# Editing a minibinder against a peptidyl-prolyl isomerase

The target is a peptidyl-prolyl cis-trans isomerase from the Bacteroidota/Chlorobiota group, possibly a single domain of the full protein. The site spans strands, loops and short helical segments, mixing hydrophobic side chains with many acidic ones.

Target sequence: MAAIQKGSLVTMHYTGSFADDGDVFESSYGGEPIVFRVGNNEIIPGLELAVLGMEIGEKKDVAVPPELGYGEYRDSLVVEVERERLGDFEIELGERLELEADNGENIIMTVVEINDDIVVLDANHDLAGEVLNFAIEIVDVK

Starting binder, 72 residues: RRRYLGAAHRPPDPIQPEDAADVLDPIRVRRVTRHPYGSGGWTREVLRRLFRRRLRKYYIAAGRSLEELERQ

All structures here are computed, as is every verdict on whether binding rises, falls or holds steady. Each mutant is built on the running best and compared with it, beginning with the starting binder. Edits always refer to binder residues.

## R64L

Problem: What does R64L, in the loop after helix 2, do to predicted affinity?

Solution: Affinity is expected to stay about the same. R64 forms a salt bridge with target E113, whereas leucine finds no lasting partner. That charge pair appears dispensable, and the starting binder remains the running best.

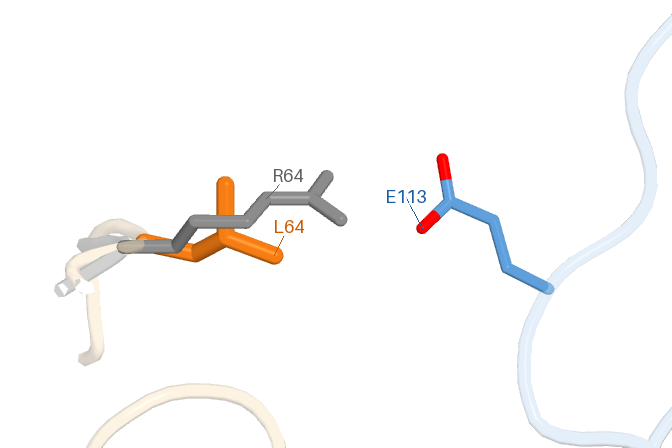
R64L beside target E113, with the old side chain gray, the new one orange and target residues blue. Throughout, dashed lines are the polar contacts of just the one model drawn; only those that persist from model to model count as bonds in the text.

## A8P/I27K/L47M

Problem: A8P and I27K alter loops, and L47M alters helix 2. How does this mutant compare?

Solution: Little change in affinity is predicted. Proline keeps alanine's contact with target Y14 and backbone hydrogen bond to I44, while also reaching the target's hydrophobic I34, L47 and F134. The new lysine only grazes target D102, and methionine sits more firmly against target R96. Binder V23 loses some packing, which may offset these gains. The edits are not kept.

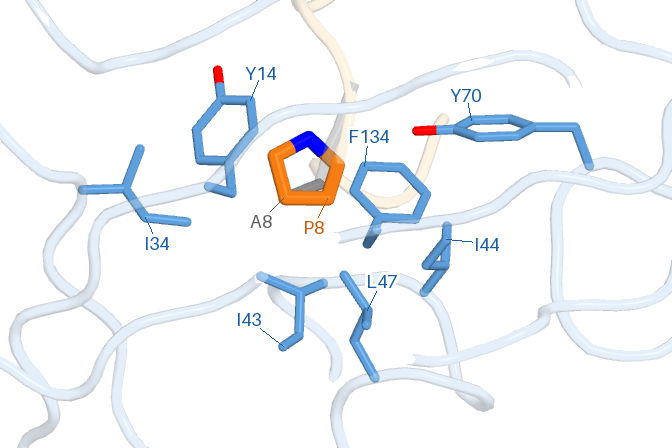
A8P among target Y14, I34, I44, L47 and F134.

## A7H/P17L/R53N

Problem: What follows from A7H in the opening loop, P17L in helix 1 and R53N in helix 2?

Solution: The mutant is expected to preserve affinity. Histidine keeps the hydrogen bond to target Y70 but leaves F25 and E26. Leucine trades proline's packing around target L77 for a backbone hydrogen bond to R74. Asparagine gives up salt bridges with target D20, D21 and E130, though it hydrogen-bonds to E130. These losses are tolerated together, but the running best stands.

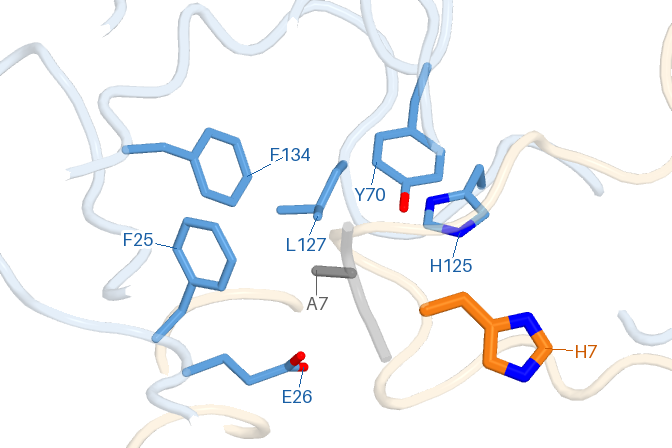
A7H near target F25, E26 and Y70.

## R34I/R54Y/K57E

Problem: How does the binder fare with R34I, just after strand 1, and R54Y/K57E in helix 2?

Solution: A large drop in affinity is predicted, and the binder can no longer be placed reliably. Originally, R34 pairs with target E95, R54 with D122 and D126, and K57 with E130. Removing these positive charges and adding a negative one plausibly suits the acidic surface poorly, although no single edit can be blamed. All are discarded.

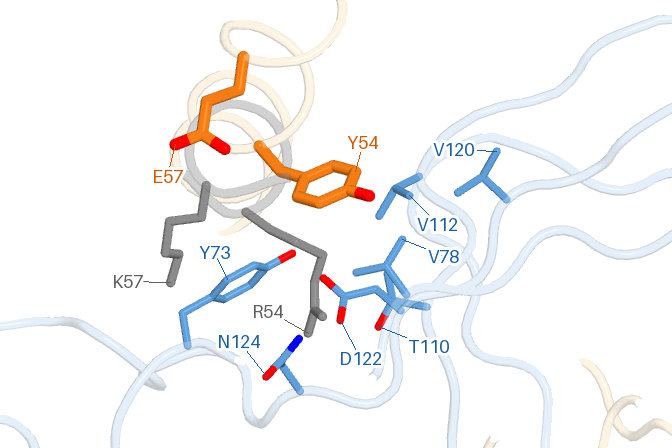
R54Y and K57E near target Y73, T110, V112, D122 and N124.

## H35Y

Problem: Does H35Y, in the loop after strand 1, alter predicted binding?

Solution: Affinity is expected to hold steady. Histidine makes a backbone hydrogen bond with target R96, whereas tyrosine rests against R96 and I108. The exchange of a hydrogen bond for packing seems roughly even, and it is not adopted.

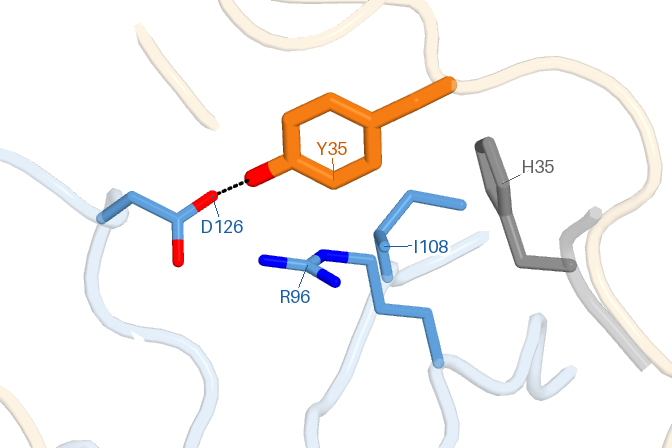
H35Y near target R96 and I108, with the old binder laid onto the new pose.

## H9F/A20V/R54F

Problem: H9F lies in the opening loop, A20V in helix 1 and R54F in helix 2. What is their joint effect?

Solution: Together they are expected to enhance affinity. F9 keeps histidine's contacts with target I34 and Y70 and adds E42 and I43. V20 settles against target L77 and V79, which alanine only skims. F54 gives up arginine's salt bridges but lies across target T110, V112, D122 and N124 through D126.

Fuller nonpolar packing is a plausible cause, though the credit cannot be divided. Position 54 evidently can do without a positive charge. This mutant becomes the running best.

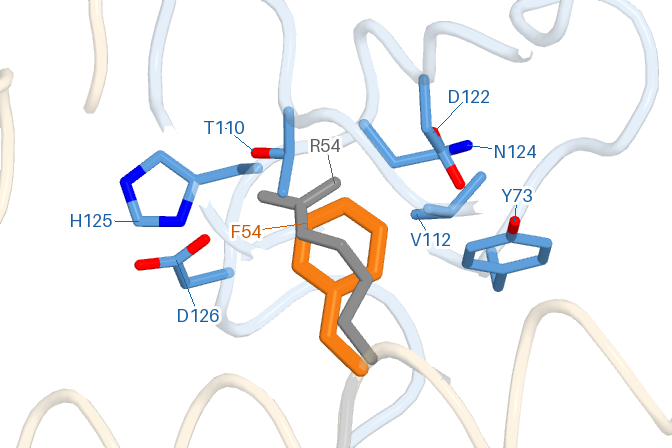
R54F against target T110, V112, D122, N124, H125 and D126.

## P26A

Problem: What happens with P26A, in the loop after helix 1?

Solution: Predicted affinity falls. Proline only brushes target D102, while alanine contacts A101, so direct contacts explain little. Binder I15 and V20 both lose touch with target L77, and proline's rigidity may help hold this region in place. P26 stays.

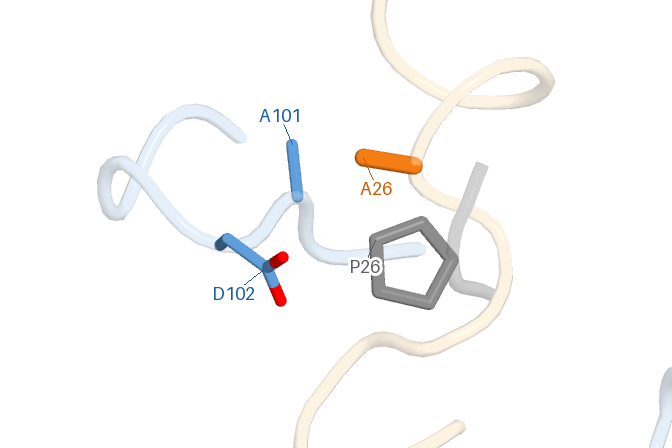
P26A beside target A101 and D102.

## G38P

Problem: How does G38P, in the loop before helix 2, affect the prediction?

Solution: This edit is expected to reduce affinity. Neither residue has a lasting target contact, but elsewhere binder R28 loses its salt bridge with target D102, and binder I15 leaves target I107. Restricting a flexible backbone may have distant effects, though that is uncertain. Glycine is retained.

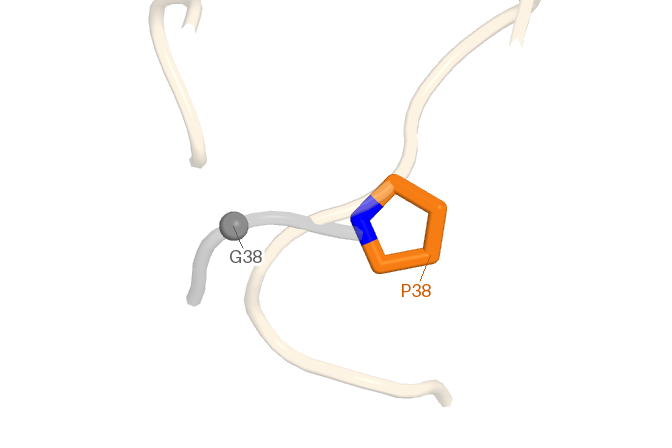
G38P, with the old binder laid onto the new pose and no target residue close enough to draw.

## Y4L/A8S/P11W

Problem: Y4L/A8S/P11W changes only the opening loop. What is the outcome?

Solution: Affinity is predicted to fall sharply, and the pose shifts. Leucine cannot make tyrosine's hydrogen bond to target E26. Serine loses alanine's contacts with target Y14 and I44, and bulky tryptophan lies against target I44 and P45 instead of proline's partner, Y70. Binder A7 also loses its hold. The loop seems to need a close fit, but the culprit is not isolated. The running best is unchanged.

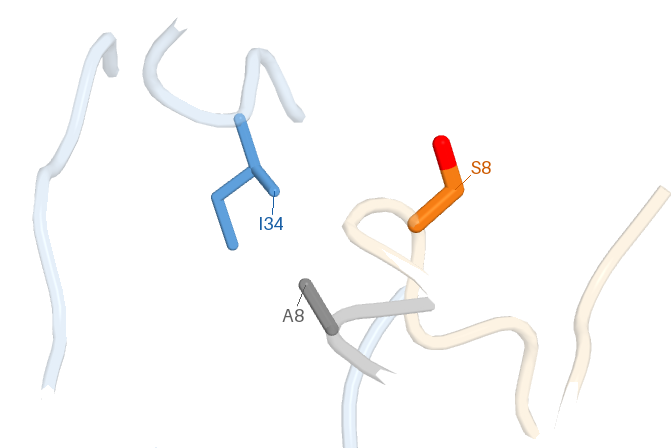
A8S near target I34, with the old binder laid onto the new pose.

## V23S/G38P/Y58F

Problem: What if the loop edit G38P is combined with V23S in helix 1 and Y58F in helix 2?

Solution: No real change in affinity is expected. Serine keeps only target L99 among valine's partners, and P38 again has no steady contact. Phenylalanine loses the hydrogen bond to target E113 but still covers V78, V112 and V120, suggesting that the ring matters more than the hydroxyl. The contacts do not show why G38P is tolerated here but not alone. Nothing is carried forward.

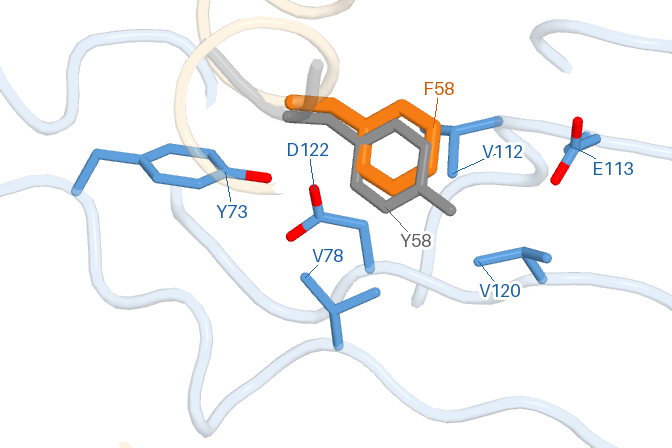
Y58F near target V78, V112, E113 and V120.

## P17Y/V29H/R30T

Problem: Consider P17Y in helix 1, V29H just before strand 1 and R30T within it. How do they fare?

Solution: The combination is expected to reduce affinity. Tyrosine leaves target L77 and hydrogen-bonds to R74, N103 and E105. Histidine abandons valine's hydrophobic seat among target L86, F89, L97 and L99. Threonine touches L99 but loses arginine's backbone pairing with target E98 and salt bridge with E100. The new polar contacts apparently fail to repay these losses, and the mutant is dropped.

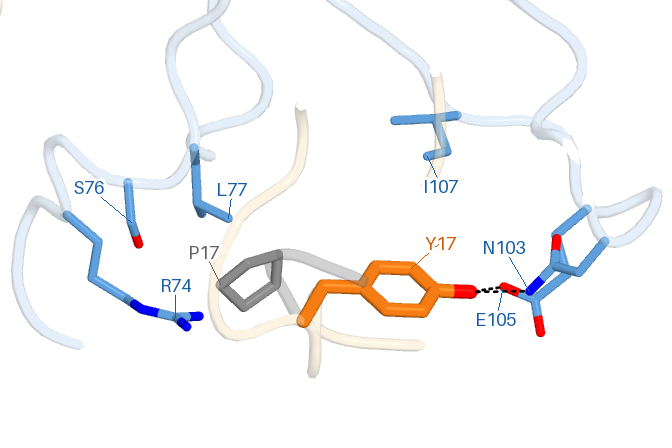
P17Y near target R74, L77, N103 and E105.

## R44E

Problem: R44E reverses a charge in helix 2. What does it do to predicted binding?

Solution: It is expected to enhance affinity. Neither side chain makes a steady target contact, so the contacts do not explain the gain. Glutamate might ease repulsion within this arginine-rich binder, but that is conjecture. The edit joins H9F/A20V/R54F in the running best.

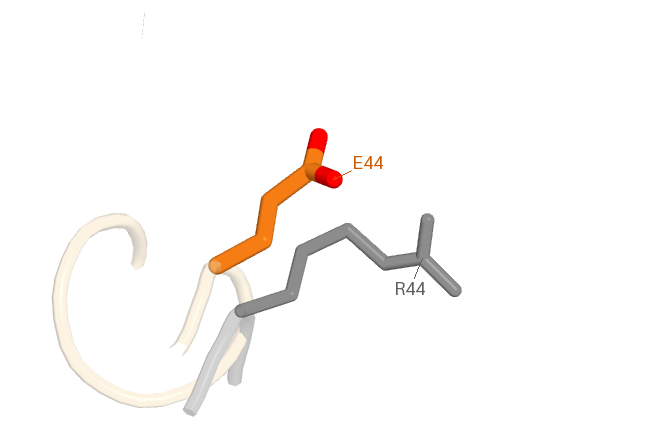
R44E, with no target residue close enough to draw.

## R28H/F51I/Y58F

Problem: What results from R28H, in the loop before strand 1, together with F51I/Y58F in helix 2?

Solution: A steep loss of affinity is predicted. Histidine keeps the backbone pairing with target E100 but loses the salt bridge to D102. Isoleucine touches only target G94, where phenylalanine also covers L93, T110 and V112. F58 now reaches only target V120. Since Y58F is tolerated in an earlier combination, suspicion falls on the other edits without separating them. None is kept.

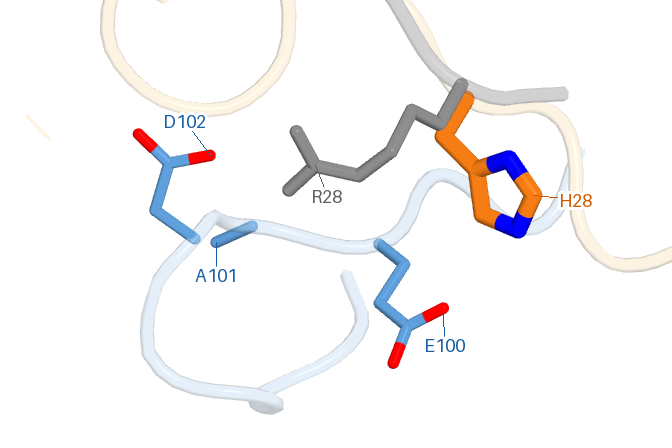
R28H beside target E100, A101 and D102.

## R10P/T33P/P36S

Problem: R10P and P36S lie in loops, and T33P in strand 1. How does the mutant compare?

Solution: Affinity is expected to decline. P10 stays near target E42 and I43 but loses the backbone hydrogen bond to E42. P33 loses the one to target R96, and S36 gives up proline's packing against that same residue. Proline has no backbone NH to donate, which may explain part of the decline. The running best stands.

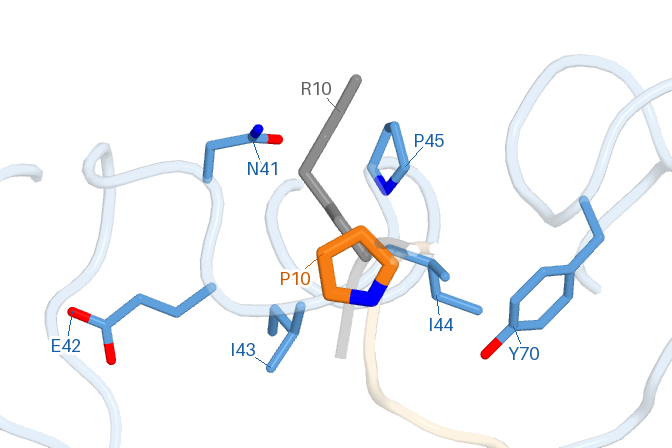
R10P near target N41, E42, I43 and P45.

## R28M

Problem: What does R28M, in the loop before strand 1, do on its own?

Solution: It is expected to reduce affinity greatly. Arginine hydrogen-bonds to the backbone of target E100 and A101 and forms a salt bridge with D102. Methionine is long but uncharged, and merely grazes E100. Neighboring binder residues I27 and R30 also lose contacts, suggesting that R28 anchors this stretch. That fits the result for the R28H combination, and arginine stays.

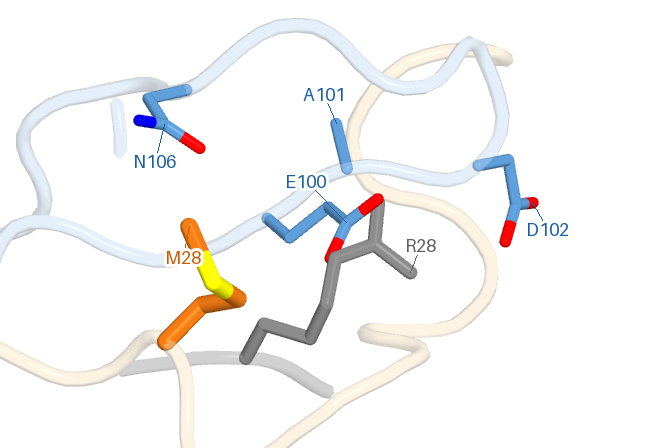
R28M near target E100, A101 and D102.

## R31F

Problem: How does R31F, in strand 1, affect predicted affinity?

Solution: Weaker binding is predicted. Phenylalanine preserves the backbone pairing and packing with target E98 but cannot form arginine's salt bridge to it. Charge pairing therefore seems useful here, and the edit is not kept.

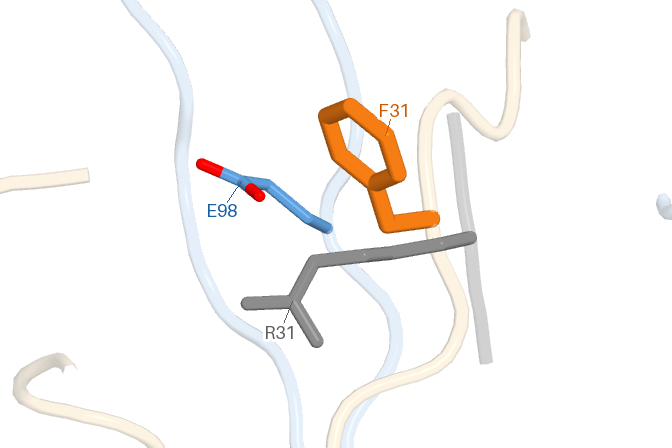
R31F beside target E98.

## The resulting design

The best design overall carries H9F/A20V/R44E/R54F. It is expected to bind far more strongly than the starting binder, and its interface is modelled with confidence.

Final sequence: RRRYLGAAFRPPDPIQPEDVADVLDPIRVRRVTRHPYGSGGWTEEVLRRLFRRFLRKYYIAAGRSLEELERQ

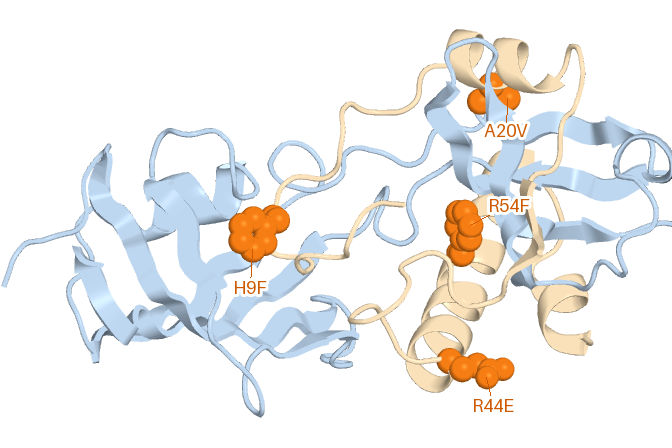
The final complex, with the target pale blue, the binder pale orange and side chains that differ from the start as orange spheres.

## What this target wants from a binder

The predictions favor positive side chains at particular acidic spots. The clearest cases are binder R28, facing target D102 and the adjacent backbone, and binder R31, facing target E98. The binder's K57 may also contribute, while its R64 appears dispensable.

They also favor nonpolar packing: binder F9 against target I34 and I43, V20 against L77 and V79, and V29 against F89 and L99. On helix 2, aromatic rings at positions 51, 54 and 58 cover the target surface around T110, V112 and V120. Support for all these comes from combined edits.

Backbone fit appears to matter as well. The predictions favor a closely seated opening loop, strand 1 paired with target R96 and E98, and keeping binder P26 and probably G38. Glutamate is favored over arginine at binder position 44, away from the interface.

The changes to avoid are replacing R28, removing the charge at position 31, putting proline where the backbone donates a hydrogen bond, and stripping several positive charges from the interface at once.